# Fitting an antibody to a helical face of an addiction module protein

This site poses a mixed chemical problem: its helices place greasy side chains right beside acidic ones. A binder has to cover nonpolar surface without leaving charged groups cut off from both water and a partner. The target is an addiction module protein from Gammaproteobacteria, and the binder is an antibody Fv.

Target sequence: MEVVWSPLALEKLGDAAEFIALDNPVAAKNWINEAFDKTELLGTMPEIGRMVPEMPHTHYREVLFGHYRIIYSLGIEIRILTVRNCRQTLTESDV

Starting design: VH: QVQLVQSGAEVKKPGASVKVSCKASGYFFIVYIIHWVRQAPGQGLEWMGRIQPYNGNTKYAPRLQDRVTMTRDTSTSTVYMELSSLRSEDTAVYYCARGASQSLAYWGQGTTVTVSS VL: DVVMTQSPLSLPVTLGQPASISCKSSQSLLHSDGHNHLNWFQQRPGQSPRRLIYEASNRDSGVPDRFSGSGSGTDFTLKISRVEAEDVGVYYCMQSLHLSLTFGQGTRLEIK

This is the structural model for those sequences.
């Protein structure tokens, strides 16, 4: 399956990386690459993420990546919807 | 600070190709989509296409799809736009722009391409 | 492609007076995310476009508060409450919901 990043998800990934870079710019760059590598696996294993517990009525799934949640939908393609810190409650307006 | 710096002006003959560069700095290059937009003299803005630097994936405007190629070099944080089979109506200023919330918040300085016999 | 139609195309304004530019799209720009994906740009003579407004009504950082955007769906407006000499240029609306990205024809603002 093809993995497609939404513009929102890319912006949130960039924001998270800039936050990490305040402490360690090299770690932030590596973190970005690892996020892309991990989400590529969804193309071959689309159901590896669990259903998003805050929105059980949706078909949104998530994978955990460090202190962040990567939210995606399953359809003809895998769509990466957003990236959120694990401490934040997710609502439909966040996707 | 986000910067997009483009290569210099080009003068070309009909039938030639042109390759314009756009070097990015001040942000994580592979994360953000880069768009190309052109503006013919005295005319409005025309979207040409976009590239996702992470994987090199592109989408082109249908009218240009047969003649435009966009690439990137992640080691130099640079995107390229190549337009082939140039015509006089391709005379324009060519801009690169970075998407932020899908809305082209940051623009390069523009590259003038003149196609004349 | 989504057609963006601006009016007027030429807008002479007396210094210090308000100005208003209309932008209409051939399709709704309201996404299920609750946002209108409509943007306004200013292009001063000889310069690159500069984003003024995103999501129909949000001003960019550094944009004077005399600029405001409004509208939803297919009908959008950019207003300048008091035109200044530095506001001379061409104004474009752009939709960013659908690819290809498409621009209005531009509105040339001039001081009369």
């Amino acid at each position: 399956m093809e993995v497609v990043w939404s513009p929102l998800a890319l912006e949130k990934l960039g924001d998270a990386a800039e936050f990490i870079a305040l402490d360690n710019p090299v770690a932030a760059k590596n973190w970005i690459n690892e996020a892309f590598d991990k989400t590529e696996l969804l193309g071959t294993m689309p159901e590896i993420g669990r259903m998003v517990p805050e929105m059980p009525h949706t078909h949104y799934r998530e994978v955990l990546f460090g202190h962040y949640r990567i939210i995606y939908s399953l359809g003809i393609e895998i769509r990466i919807l957003t990236v959120r810190n694990c401490r934040q409650t997710l609502t439909e307006s966040d996707v | 600070q986000v910067q997009l710096v483009q290569s210099g002006a080009e003068v070309k003959k009909p039938g030639a190709s042109v390759k314009v560069s756009c070097k990015a700095s001040g942000y994580f290059f592979i994360v953000y989509i880069i768009h190309w937009v052109r503006q013919a003299p005295g005319q409005g803005l025309e979207w040409m296409g976009r590239i996702q630097p992470y994987n090199g994936n592109t989408k082109y405007a249908p009218r240009l799809q047969d003649r435009v190629t966009m690439t990137r070099d992640t080691s130099t944080s640079t995107v390229y736009m190549e337009l082939s089979s140039l015509r006089s109506e391709d005379t324009a200023v060519y801009y690169c722009a970075r998407g932020a919330s899908q809305s082209l918040a940051y623009w390069g300085q523009g590259t003038t391409v003149t196609v004349s016999s | 492609d989504v057609v963006m139609t601006q009016s007027p195309l030429s807008l002479p304004v007396t210094l210090g007076q308000p100005a208003s530019i209309s932008c209409k799209s051939s399709q709704s720009l309201l996404h299920s995310d609750g946002h209108n994906h409509l943007n306004w740009f200013q292009q001063r003579p000889g310069q690159s476009p500069r984003r003024l407004i995103y999501e129909a009504s949000n001003r960019d950082s550094g944009v004077p508060d005399r600029f405001s955007g409004s509208g939803s769906g297919t009908d959008f407006t950019l207003k300048i409450s008091r035109v200044e000499a530095e506001d001379v240029g061409v104004y474009y609306c752009m939709q960013s919901l659908h690819l290809s990205l498409t621009f209005g024809q531009g509105t040339r603002l001039e001081i009369k």

All structures and binding effects here are computed, and only experiments could confirm them. H: and L: mark the antibody's heavy and light chains, numbered sequentially rather than by an antibody scheme; residues without a prefix belong to the target. Each round mutates the working design, the best so far, and is compared with it.

## Round 1

What does H:I30E/Y32R/S101V do to the starting design?

Predicted binding is about unchanged, so the mutations are not kept. In CDR-H1, H:E30 trades nonpolar contact with I32 and F36 for a salt bridge to K29, while H:R32 pairs with E11, D15 and E18. H:V101 keeps the backbone hydrogen bond to E11 but lacks serine's side-chain bond. Gains and losses may cancel.

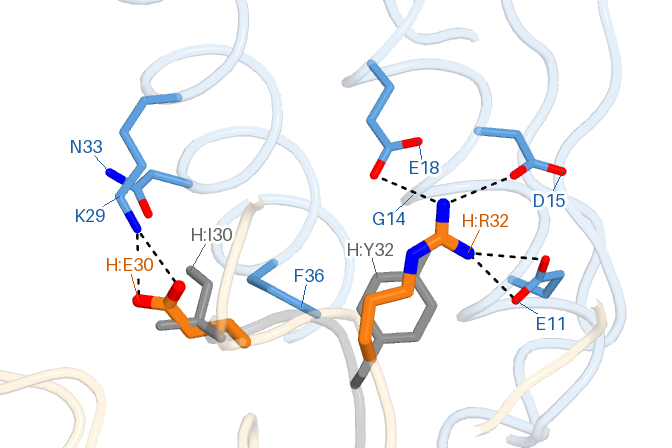
H:Y32R and H:I30E near E11, D15, E18, K29 and F36, with old side chains gray, new ones orange and target residues blue. Each close-up shows one of several predicted models, with close polar atoms joined by dashes; the discussion ignores those that don't recur across predictions.

## Round 2

How does H:I30W/V31Y/Q102M fare?

It is strongly disfavored by the calculation. The original residues rest against P7, L10, I32 and F36. The variant cannot be placed reliably on the target, so crowding by the neighboring new rings is only a guess.

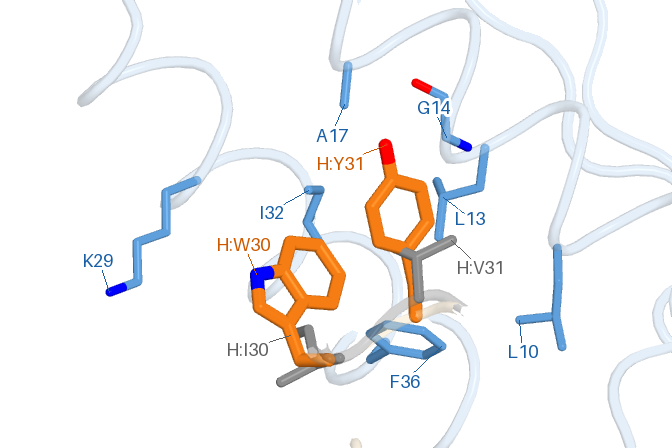
H:V31Y and H:I30W, laid onto the earlier design's pose, near L10, I32 and F36.

## Round 3

What follows from H:F28N/N57E/S101Y?

This set is predicted to weaken binding greatly. It removes the H:F28 ring from A17, E18, A21, A28 and I32, and the H:S101 hydroxyl from E11; H:N57 only grazes E2. Losing the ring is a plausible cause, but no dependable structure emerges to support this.

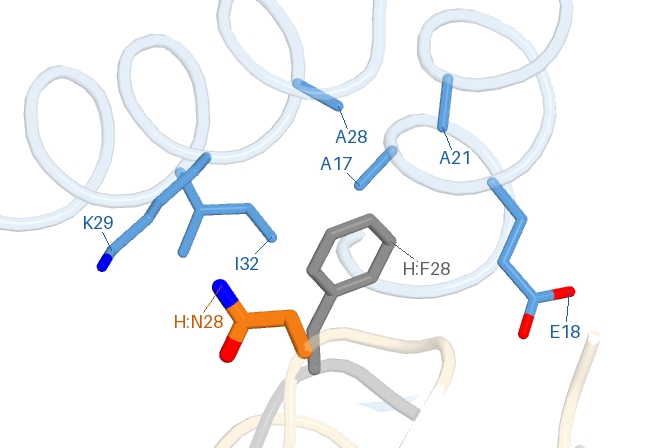
H:F28N among A17, E18, A21, A28 and I32.

## Round 4

Does H:Y54I/Q102F help or hurt?

It is predicted to impair binding severely. Beforehand, H:Y54 in CDR-H2 leans on F36 and H:Q102 in CDR-H3 on P7. Both replacements are nonpolar but differently shaped, and with the variant's placement uncertain, neither can be blamed alone.

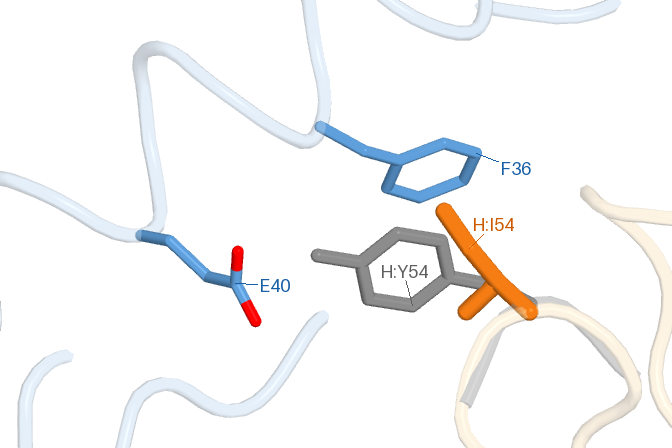
H:Y54I, laid onto the earlier design's pose, beside F36 and E40.

## Round 5

What is the effect of H:I30L?

The variant is less likely to bind, by the model. H:I30 touches I32 and F36, whereas the leucine version yields no trustworthy arrangement. These side chains are equal in size, which suggests that branching matters here.

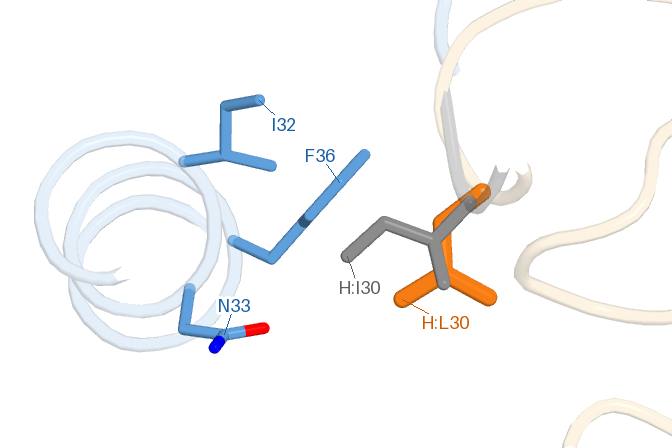
H:I30L beside I32, N33 and F36.

## Round 6

What happens with H:G99Y/A100R in CDR-H3?

The pair is predicted to strengthen binding greatly and enters the working design. Neither original residue holds a steady contact. H:R100 now lies along E11 and forms salt bridges with E11, D15 and E18, although H:I33 leaves L10. Matching this acidic stripe probably helps. H:Y99 stays off the target, but an effect on loop shape cannot be excluded.

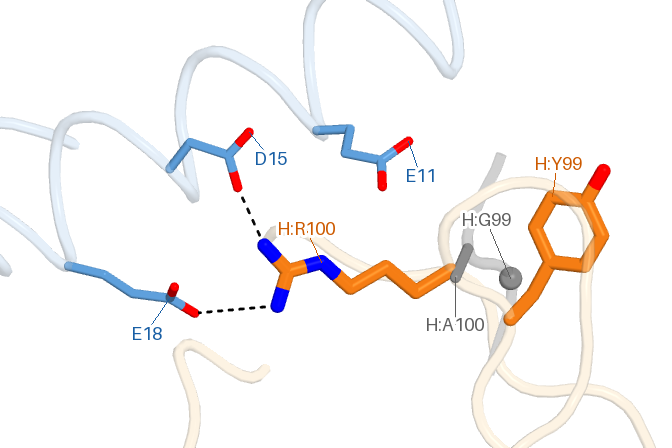
H:A100R and H:G99Y with E11, D15 and E18.

## Round 7

How does the working design respond to H:I33E?

The calculation shows no real preference, and isoleucine stays. H:I33 has no lasting contact in this design, and glutamate merely brushes P7. The salt bridge from H:R100 to E18 disappears at little apparent cost.

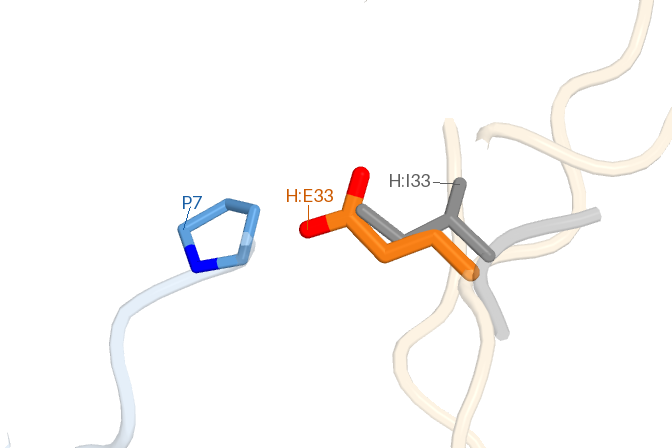
H:I33E near P7.

## Round 8

What does H:V31H/Y32H/R100S bring?

It is predicted to weaken binding sharply. H:V31 contacts L10 and I32, H:Y32 skims the acidic helix, and H:R100 supplies salt bridges. Serine cannot replace that charge, and histidine is more polar than valine. Either could matter, but the modelled complex is too uncertain to say.

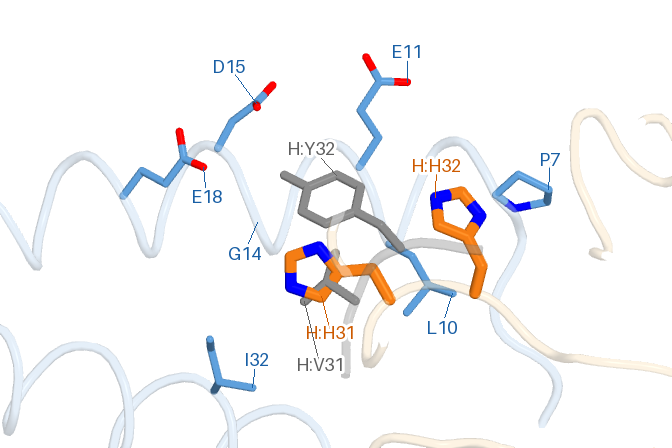
H:V31H and H:Y32H near L10, E11, D15, E18 and I32.

## Round 9

Which way does H:Y54L move the prediction?

It is heavily disfavored by the calculation. In the working design, H:Y54 contacts W5, L10 and F36 and hydrogen-bonds to the W5 backbone. Leucine retains L10 and F36 but loses W5, and H:R100 lets go of E18. New hydrogen bonds from H:Y32 to D15 do not compensate, suggesting that tyrosine's reach and hydroxyl matter at H:54.

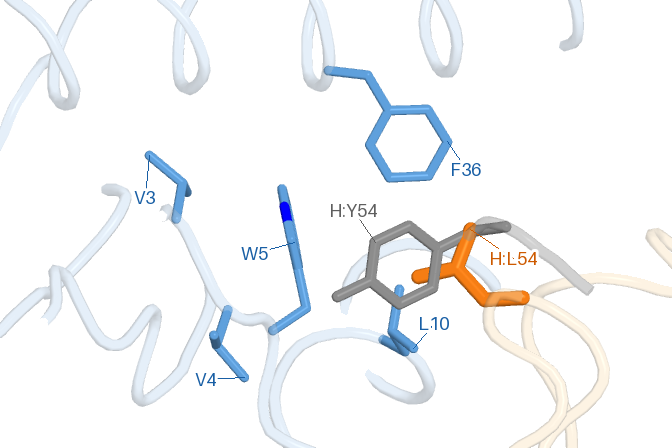
H:Y54L with W5, L10 and F36.

## Round 10

What comes of exchanging aromatics with H:F28W?

The variant is far less likely to bind, by the model. Tryptophan keeps A17, A28 and I32 and adds K29, but gives up E18 and A21. Although H:I33 and H:Q52 gain contacts elsewhere, the larger ring seems to fit this alanine-lined patch less well.

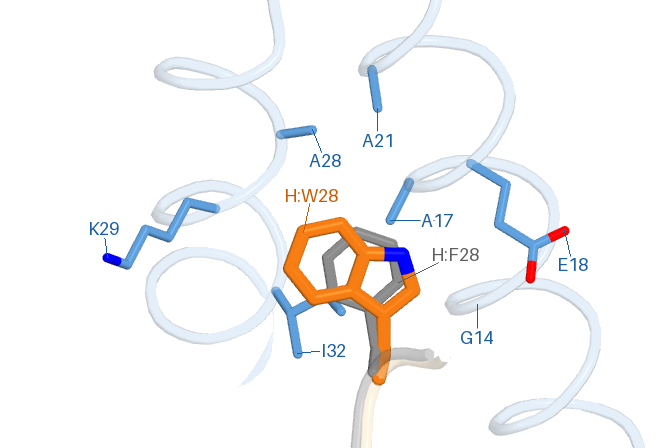
H:F28W among A17, E18, A21, A28, K29 and I32.

## Round 11

How does H:V31L/R100G compare?

It is predicted to impair binding greatly. Glycine removes the side chain that pairs with E11, D15 and E18, while leucine alters the residue facing L10 and I32. Without a reliable structure, their shares of the loss remain unknown.

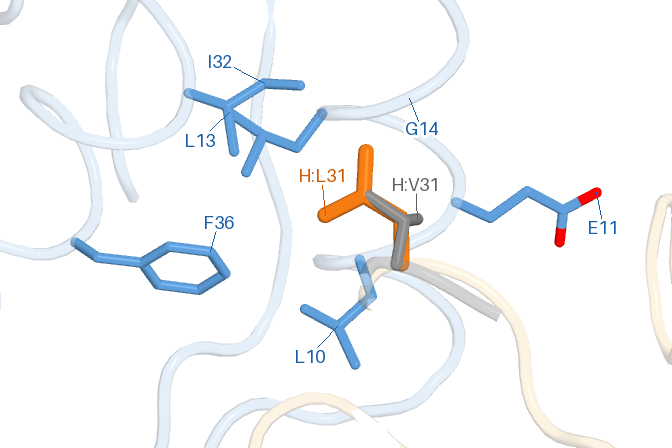
H:V31L near L10, L13, I32 and F36.

## Round 12

How does H:V31F/R100G/Q102R compare?

It is predicted to improve binding greatly, and all three mutations are carried forward. Where valine reaches L10 and I32, H:F31 also reaches L13, G14 and F36, spanning both helices. The H:F28 backbone gains a hydrogen bond to E18, and H:Y32 gains one to the G14 backbone.

Meanwhile, the H:R100 salt bridges and the H:S101 side-chain bond vanish, and H:R102 sits near the like-charged K12. Better nonpolar filling by H:F31 is the likeliest explanation, though no variant isolates it.

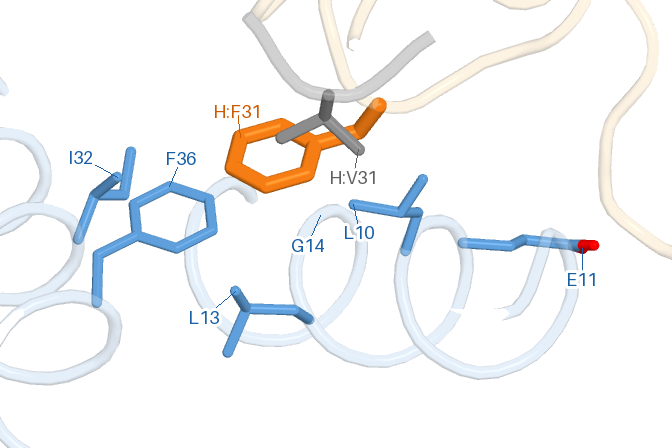
H:V31F with L10, L13, G14, I32 and F36.

## Round 13

What does H:G100R do in this setting?

It is favored by the calculation and joins the working design. Glycine hardly meets E11, whereas arginine lies against it and forms a salt bridge with D15. H:R102 also ceases to sit near K12. This single mutation supports the value of arginine facing the acidic stripe.

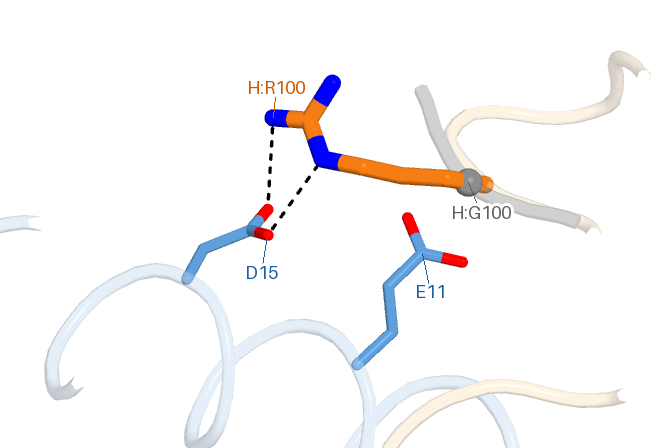
H:G100R beside E11 and D15.

## Round 14

What results from H:Y32K/Y54W?

The pair is predicted to weaken binding greatly, and the antibody sits differently. H:K32 bridges to D15 and E18, but tyrosine's hydrogen bonds to G14 and D15 are gone. H:W54 keeps L10 while exchanging W5 and F36 for L13, I32 and N33. The new salt bridges apparently cannot offset the altered fit.

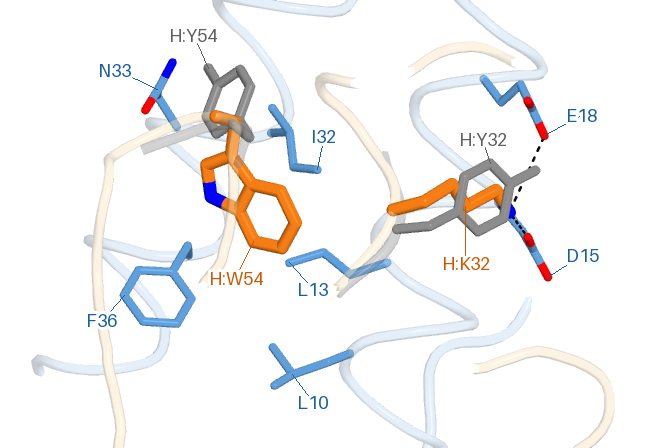
H:Y32K and H:Y54W, with the old binder laid onto the new pose, near L10, L13, D15, E18, I32 and N33.

## Round 15

And what of H:Y32W/Y54W?

This variant is much less likely to bind, by the model. H:W32 covers E11, G14, D15 and E18 without tyrosine's hydrogen bonds, and H:W54 touches P7 and L10 but neither W5 nor F36. H:R98 gains a salt bridge to E18 as H:F28 loses its backbone bond there. Either tryptophan could be responsible.

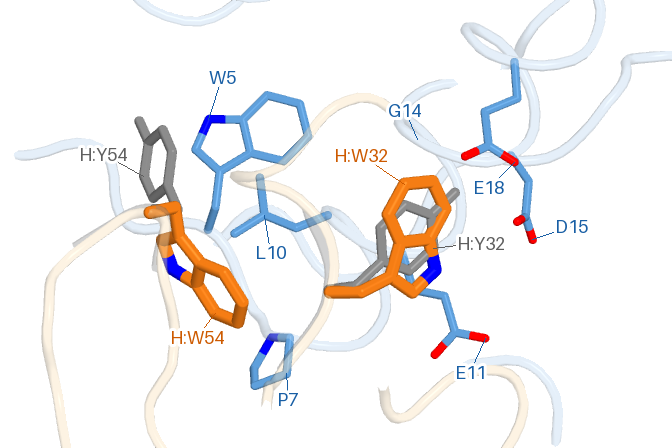
H:Y32W and H:Y54W near W5, P7, L10, E11, D15 and E18.

## Round 16

What does H:F28N do alone?

It is strongly disfavored by the calculation. Phenylalanine spreads across A17, E18, A21, A28, K29 and I32, while asparagine scarcely reaches E18 and I32. H:I30 also slips off F36. A small polar side chain seems unable to cover this largely nonpolar patch.

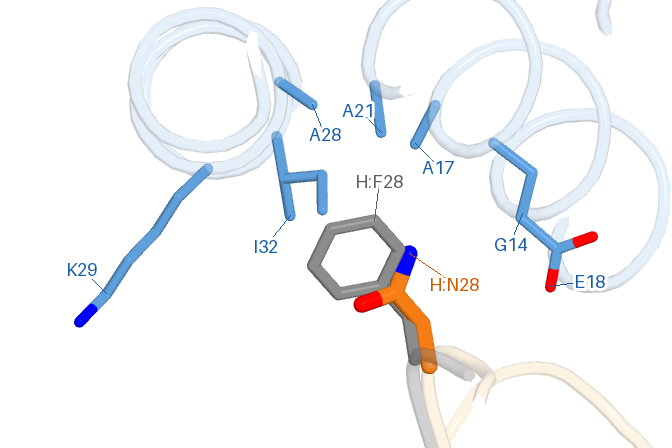
H:F28N with A17, E18, A21, A28, K29 and I32.

## Round 17

How does H:F31R/Y54L fare together with L:D33F?

The combination is predicted to impair binding severely, and its placement is unresolved. Arginine puts a charge where H:F31 meets L10, L13, I32 and F36, and H:Y54L is already disfavored alone in round 9. L:D33 in CDR-L1 only skirts S93, so little can be inferred about its replacement.

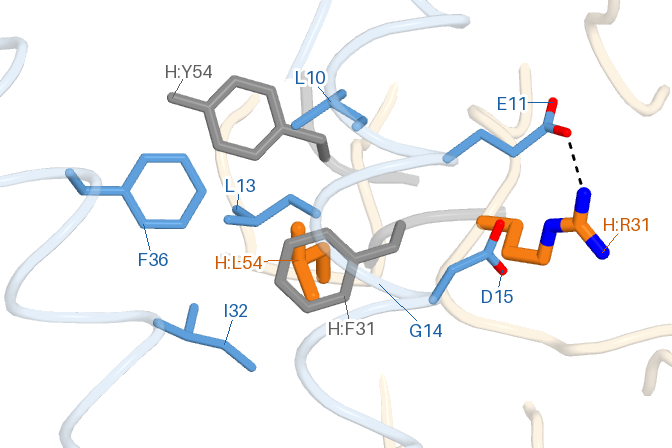
H:F31R and H:Y54L near L10, L13, G14, I32 and F36.

## Round 18

What difference does H:Q52H make?

Predicted binding stays about level, and glutamine is retained. Histidine keeps the L10 contact and adds P7, while H:I33 loses P7, so coverage may simply pass between residues.

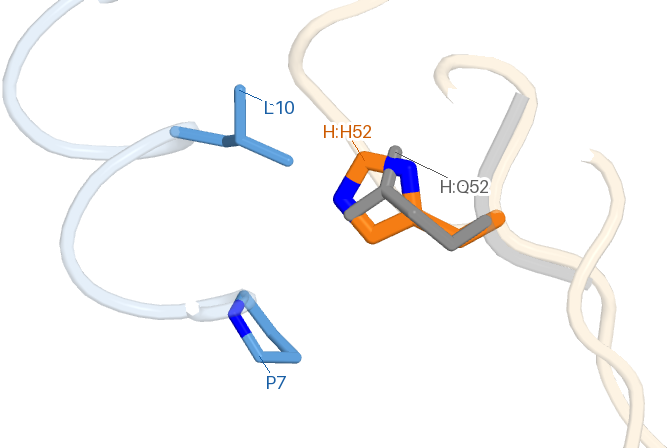
H:Q52H beside P7 and L10.

## What this target wants from a binder

The best design overall is that of round 13, which differs from the start by H:V31F/G99Y/A100R/Q102R. It is predicted to bind far better than the start, with a confidently modelled interface.

Final design: VH: QVQLVQSGAEVKKPGASVKVSCKASGYFFIFYIIHWVRQAPGQGLEWMGRIQPYNGNTKYAPRLQDRVTMTRDTSTSTVYMELSSLRSEDTAVYYCARYRSRSLAYWGQGTTVTVSS VL: DVVMTQSPLSLPVTLGQPASISCKSSQSLLHSDGHNHLNWFQQRPGQSPRRLIYEASNRDSGVPDRFSGSGSGTDFTLKISRVEAEDVGVYYCMQSLHLSLTFGQGTRLEIK

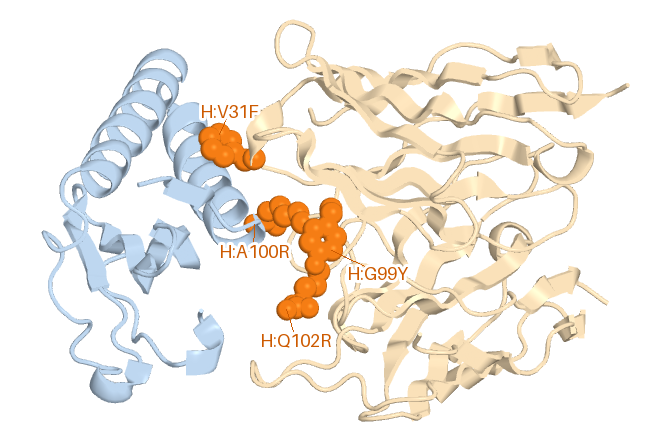
The whole final complex, with the target pale blue, the binder pale orange and side chains that differ from the start as orange spheres.

The predictions favor a heavy-chain interface built on well-fitted aromatic rings. H:F28 covers the patch around A17, A21 and A28, H:F31 spans L10, L13, I32 and F36, and H:Y54 extends to W5. Single mutations support H:F28 and H:Y54, while the case for H:F31 rests on combined changes. Alongside them, isoleucine is preferred to leucine at H:30.

On the acidic stripe, the calculations favor arginine at H:100, accompanied by hydrogen bonds from H:Y32 and the H:S101 backbone. H:33 and H:52 each tolerate the one replacement tried, and H:Y99 and H:R102 have no separately established benefit.

The predictions argue against shrinking or enlarging the ring at H:28, replacing H:Y54 with an aliphatic residue and, less certainly, putting polar residues at H:31 or tryptophan at H:54. Added salt bridges bring no predicted net gain in variants that also surrender established nonpolar contacts and hydrogen bonds.